A tryptophan on a β-strand is the most distinctive residue of this site on acetone carboxylase from Actinomycetota. The site also takes in other aromatic side chains and loops rich in lysine and arginine.

Target sequence, possibly a single domain of the enzyme: MSGDRGTDAVLCSAKGCRAPARWALVWNNPKLHTPDREKVWTACDEHREQLAHHLAVRSFLRRVDPLA

Starting design, a 94-residue minibinder: LSAKADDAAEDLVEALARKENLSDADVESMAQDMLDDLEMTPEDFNPHFLRRLYRLLSRRLRRRVSRRRFRRYRRVIRRVFRRRIRRVIRRANQ

Predicted structure:
């Protein structure tokens, strides 16, 4: 198991969630960030829409990428 | 403090140092945005965390802007943090 880092999996960013993340939500807030700054929230399938919606209604969401 | 909180604090300090002609309302909005984003993410968004984050911000901001801008921005940011702390406590008591 030394090559398998399952225990090092990136976790969902949702408050209180411990599920492995399946998505990268790439975002930027123009009030705080320069245009080239990319912030990332990670999300499991269950919380992807909730977290993406939070960013999208504020016009911060740039893209949603699947995690490998 | 977590890496995410540290990174968010640095983003706010850099924005405050970089931008000119910010109103008190602008500074308030920027600080509120930072906290809103952090509150959506993990861990212990509690009064102790918020007080520690405020102290980190204050320390870093003092080094990055003039003394006059520091005192002005800190006053606004402190108000934002106090209000958020009260809200967190109220929700915990529900």
């Amino acid at each position: 198991m030394s090559g398998d880092r399952g225990t090092d999996a990136v976790l969902c960013s949702a408050k209180g969630c411990r599920a492995p993340a399946r998505w990268a939500l790439v975002w930027n807030n123009p009030k705080l960030h320069t245009p080239d700054r990319e912030k990332v929230w990670t999300a499991c399938d269950e919380h992807r829409e909730q977290l993406a919606h939070h960013l999208a209604v504020r016009s911060f969401l740039r893209r949603v990428d699947p995690l490998a | 403090l977590s890496a995410k909180a540290d990174d968010a604090a640095e983003d706010l300090v850099e924005a405050l140092a970089r931008k000119e002609n910010l109103s008190d309302a602008d500074v308030e909005s920027m600080a509120q945005d930072m906290l809103d984003d952090l509150e959506m993410t993990p861990e212990d968004f509690n009064p102790h965390f918020l007080r520690r984050l405020y102290r980190l911000l204050s320390r870093r901001l003092r080094r990055r802007v003039s003394r006059r801008r520091f005192r002005r921005y800190r006053r606004v940011i402190r108000r934002v943090f106090r209000r958020r702390i009260r809200r967190v406590i109220r929700r915990a008591n529900q």

All structures were computed, and binding effects were judged by a model's scoring of the interface rather than measured.

Initially, the binder's first helix set D7 and D11 against the target's R37 and K39. Its second helix brought D37, M40 and T41 onto that tryptophan, the target's W41.

## Variant 1: R18V

Predicted affinity fell with R18V, in the first helix. The arginine had rested against the target's T34, whereas the much shorter valine found no lasting partner. The hydrogen bond from binder K4 to target S13 also disappeared.

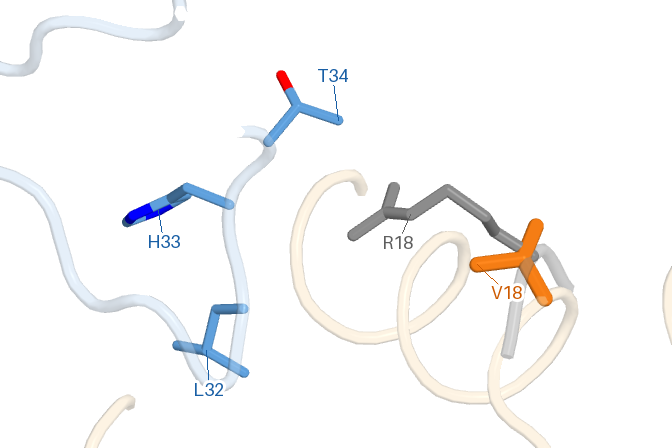
R18V, with the old side chain in gray, the new one in orange, and target residues L32, H33 and T34 in blue. The close-ups each come from a single predicted structure, whose polar contacts are dashed; a bond that most other predictions lack is treated as absent in the text.

## Variant 2: M40N

M40N, in the second helix, came out behind the starting design in the prediction. Methionine had packed against the target's W41 and H54 and shared a backbone hydrogen bond with its K15. Asparagine kept only H54, adding a hydrogen bond to it. A small polar amide probably covered the tryptophan less well.

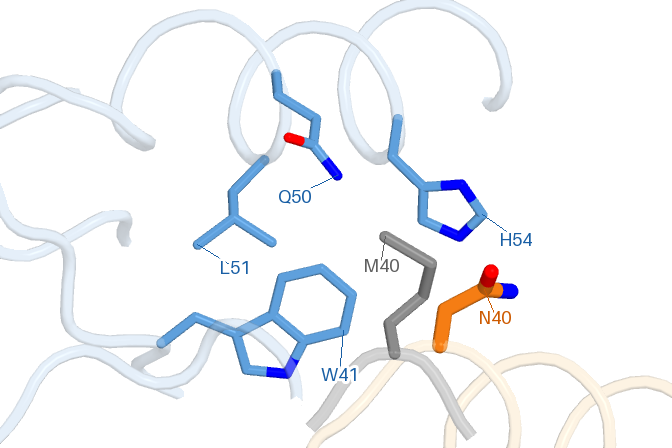
M40N among target residues W41, Q50, L51 and H54.

## Variant 3: D37N/M40T

D37N/M40T was superior by the score and became the best design so far. The aspartate had contacted the target's W27 and W41 and formed a salt bridge with its R58; asparagine stayed on W41 and hydrogen-bonded to H54. Threonine preserved the methionine's contacts, while binder D33 traded its salt bridge with target R58 for packing against F60. A neutral amide may suit these aromatic surroundings better than a charge, although this variant could not separate the two substitutions.

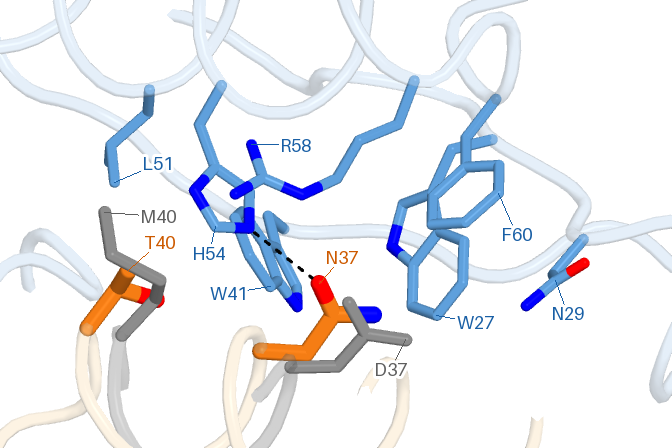
D37N/M40T with target residues including W27, W41, H54, R58 and F60.

## Variant 4: D7H/L12S

D7H/L12S was predicted to be severely damaging, and the binder could not be placed reliably. D7 had paired with the target's R37 and K39, while L12 had only grazed its L32. The lost charge, the added ring or poorer packing within the binder could each have contributed.

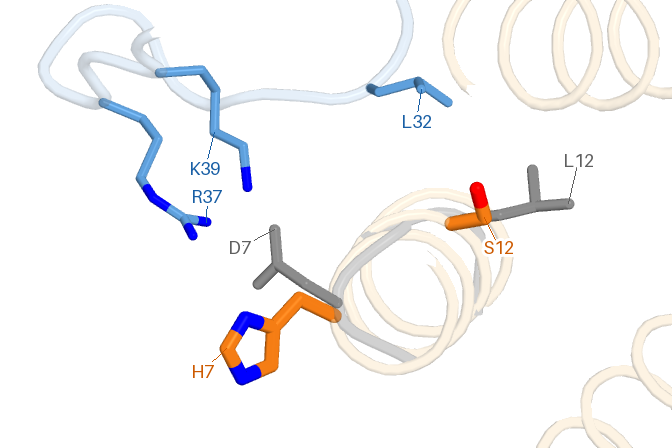
D7H/L12S overlaid on the earlier design's pose, beside target L32, R37 and K39.

## Variant 5: D11T/L12M

With D11T/L12M, predicted affinity fell sharply. No dependable bound structure emerged. D11 had packed against and hydrogen-bonded to the target's H33 and formed salt bridges with its R37 and K39. Neutral threonine cannot form such bridges, a plausible cause, though L12M may have shared the blame.

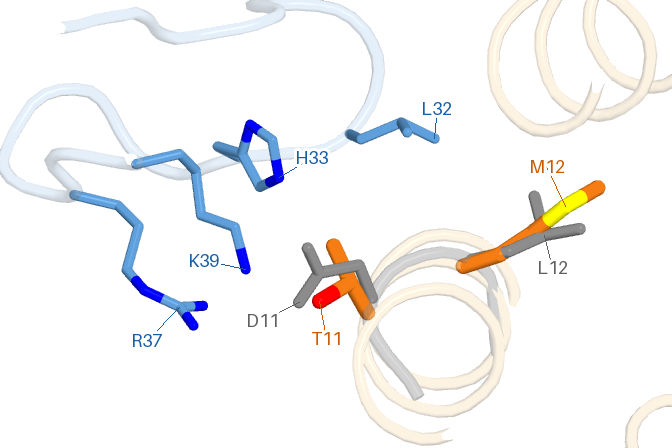
D11T/L12M laid onto the earlier design's pose, with target L32, H33, R37 and K39.

## Variant 6: F45D

F45D, in the loop after the second helix, was predicted to be tolerated, without benefit, and was not kept. Phenylalanine had skimmed the target's K15, whereas aspartate packed against it and formed a salt bridge. Binder E39 gained a hydrogen bond to target S13, but binder N37 shifted from the target's W41 to W27 and F60, and binder D33 left F60. Gains and losses may have cancelled.

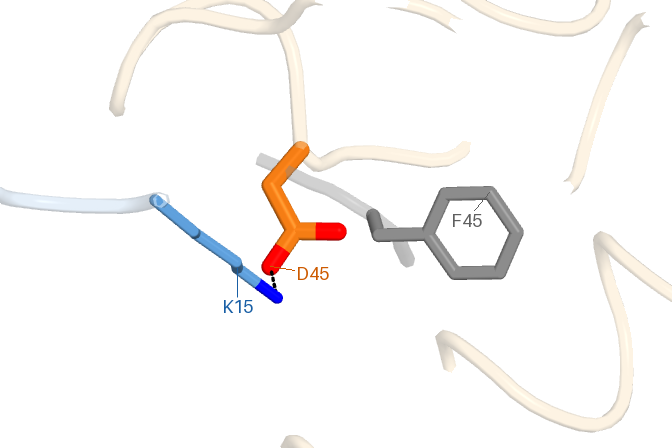
F45D next to target K15.

## Variant 7: D11Q/R18L

D11Q/R18L came out far behind in the prediction, with no trustworthy placement on the target. Glutamine removed the charge facing the target's R37 and K39. Leucine replaced an arginine that had lain against target T34 and hydrogen-bonded to the L32 backbone. Either loss could have mattered.

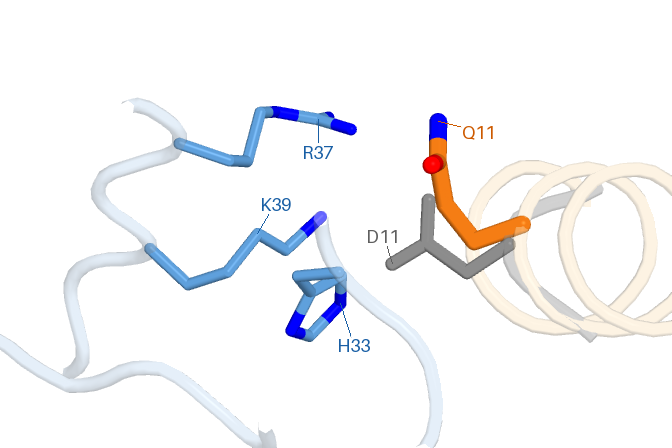
D11Q superimposed on the earlier design's pose, near target H33, R37 and K39.

## Variant 8: T41I

The modelled interaction got stronger with T41I, which was carried forward. In the best design so far, this threonine had only brushed the target's S13, A14 and K15. Isoleucine packed against S13 and W41. It is branched like threonine but larger and nonpolar, which likely suited the tryptophan ring.

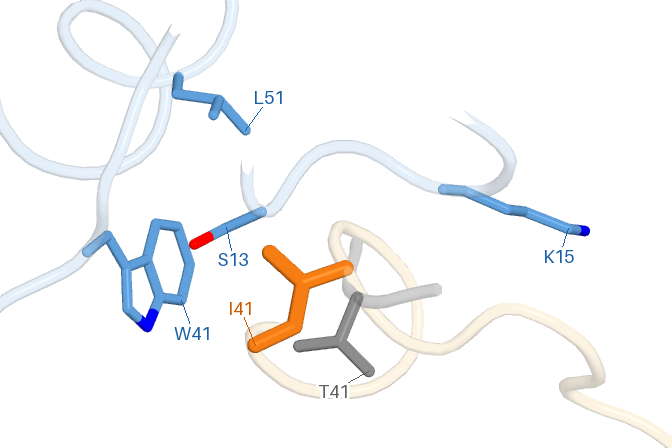
T41I among target residues S13, K15, W41 and L51.

## Variant 9: R18Y

R18Y was inferior by the score. Tyrosine held no stable contact, giving up the arginine's hydrogen bond to the target's L32 backbone and its packing against T34. Together with the valine result, this suggested that the position benefits from a long, flexible hydrogen-bond donor.

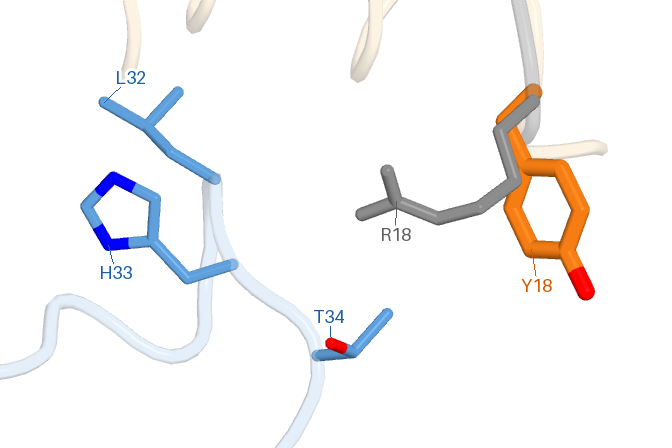
R18Y beside target L32, H33 and T34.

## Variant 10: A15V/N37Y

A15V/N37Y made the modelled interaction much weaker and left the binding geometry uncertain. A15 had sat against the target's L32, and N37 had engaged its W41 and H54. Both substitutions added bulk at existing contacts, so crowding at either was possible.

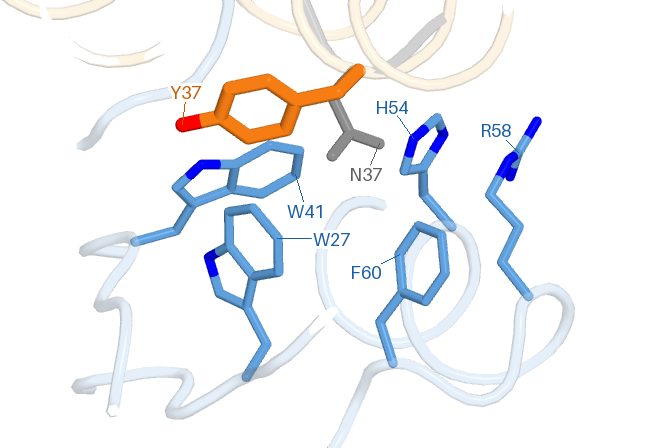
N37Y overlaid on the earlier design's pose, among target W27, W41, H54, R58 and F60.

## Variant 11: P42V

Predicted affinity rose with P42V, just past the second helix, and it joined the best design so far. Valine, like proline, made only glancing contact with the target's K15. However, binder K4 gained a hydrogen bond to the target's S13 backbone, and the backbone of binder E39 gained one to K15. Removing proline's rigid ring may have let the binder settle more favorably.

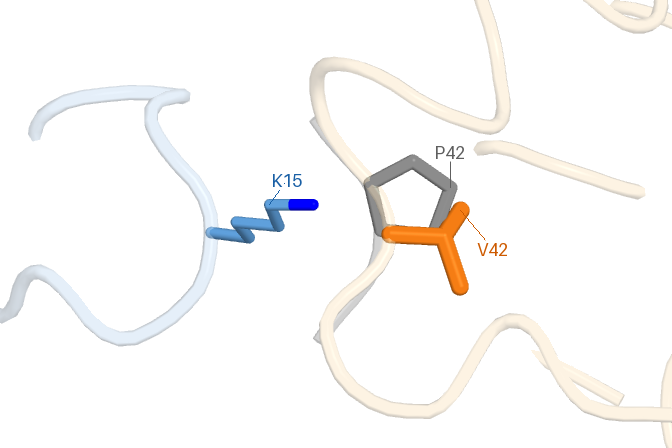
P42V near target K15.

## Variant 12: V42I

V42I left predicted affinity essentially unchanged, so valine stayed. Isoleucine was just as marginal a neighbor of the target's K15, and its extra carbon found no new contact.

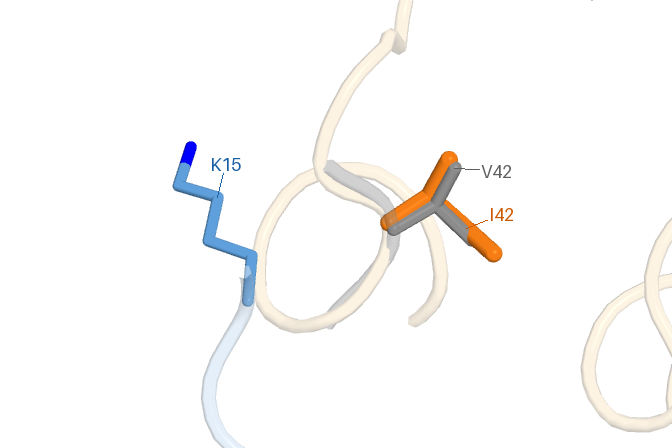
V42I alongside target K15.

## Variant 13: E43L

The loop substitution E43L came out level in the prediction and was not adopted. Glutamate had rested on the target's G16, and leucine reached K15 as well. Neither the charge nor the extra packing appeared to matter much here.

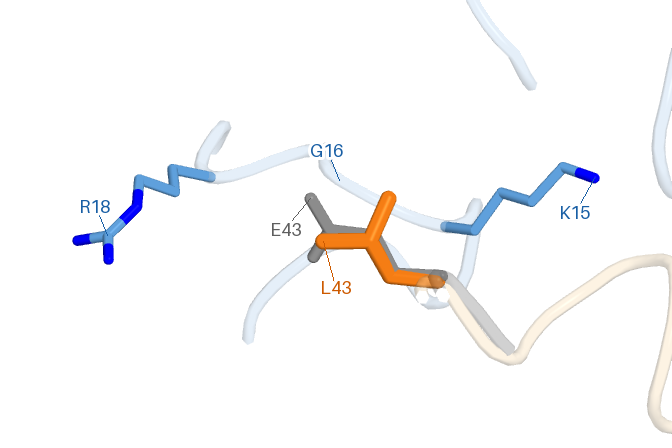
E43L with the target's K15, G16 and R18.

## Variant 14: D7P

D7P was predicted to be tolerated, with no gain, and aspartate was retained. The salt bridge to the target's K39 gave way to a faint contact, so it seemed dispensable, perhaps because binder D11 also paired with that lysine. Lost charge alone thus became a less likely explanation for D7H/L12S.

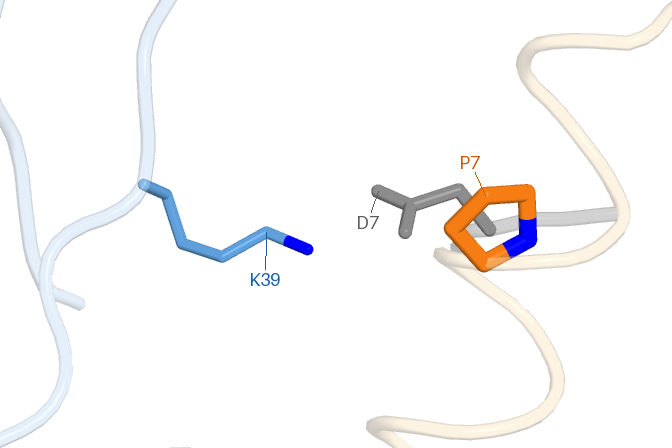
D7P beside target K39.

## Variant 15: N37D

The reversion N37D was inferior by the score. Aspartate regained the target's W27 and the salt bridge to R58, but lost the hydrogen bond to H54. Binder D7 and D33 recovered salt bridges to target R37 and R58 respectively, and D33 came away from F60. This isolated the benefit of asparagine, whose hydrogen bond and neutrality near aromatic rings apparently outweighed the added ion pairs.

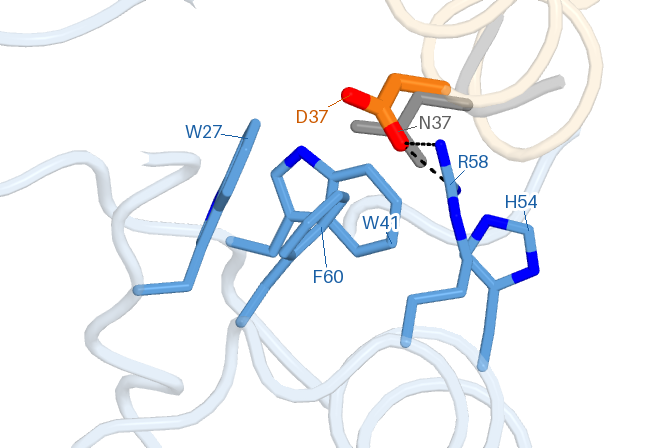
N37D among target W27, W41, H54, R58 and F60.

## Variant 16: D7E/A15E

D7E/A15E was predicted to be highly damaging. E7 still paired with the target's K39, and E15 still lay against its L32. Yet binder K4 lost its hydrogen bond to target S13, and binder R18 let go of target L32 and T34. One or both longer side chains may have displaced the first helix.

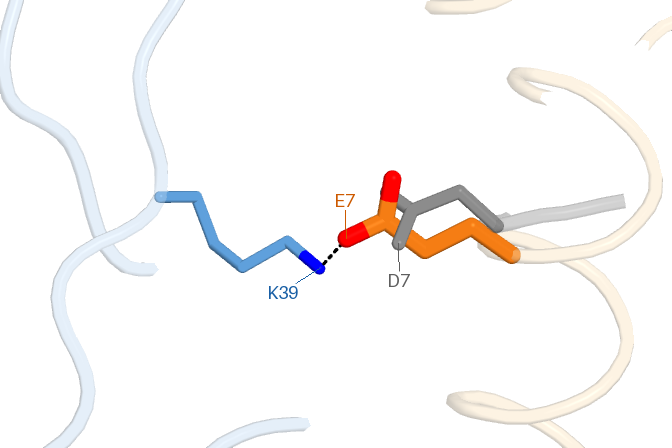
D7E next to target K39.

## Variant 17: Y73L

Y73L made no appreciable difference to the modelled interaction and was not kept. Neither residue at this fourth-helix position had a persistent contact with the target.

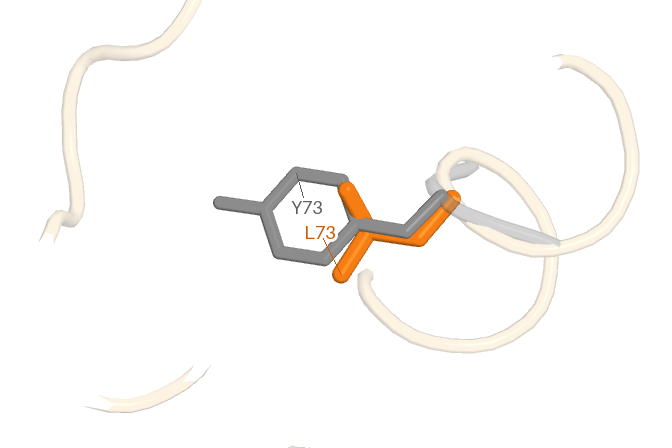
Y73L, with no target residue close enough to draw.

## The resulting design

The best design overall carried D37N/M40T/T41I/P42V and came out far ahead of the start in the prediction, with a confidently modelled interface.

Final sequence: LSAKADDAAEDLVEALARKENLSDADVESMAQDMLDNLETIVEDFNPHFLRRLYRLLSRRLRRRVSRRRFRRYRRVIRRVFRRRIRRVIRRANQ

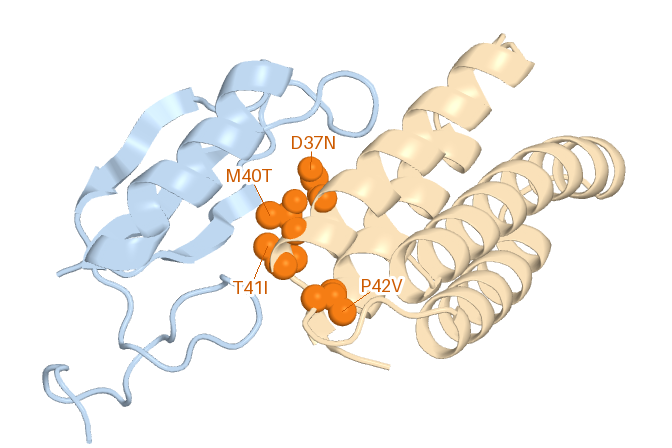
The whole final complex, with the target in pale blue, the binder in pale orange and side chains that differ from the start as orange spheres.

On the binder's first helix, the predictions favored keeping D11 against the target's H33, R37 and K39, and a small A15 against its L32, although both were changed only in double substitutions. Arginine at 18, reaching the target's L32 backbone and T34, was preferred to valine or tyrosine.

On the second helix, they favored neutral side chains around the target's W41 and H54: asparagine at 37, a residue such as threonine at 40 that contacts both rings, and nonpolar isoleucine at 41. Valine or isoleucine was preferred to proline in the loop at 42. Binder S29, M30 and D33 also met the target loop spanning N29 to L32, but were never varied.

The predictions argued against aspartate at 37, asparagine at 40 and, less certainly, removing the charge at 11, replacing L12 or adding bulk at 15 or 37. Despite the site's many basic residues, extra salt bridges brought no predicted gain.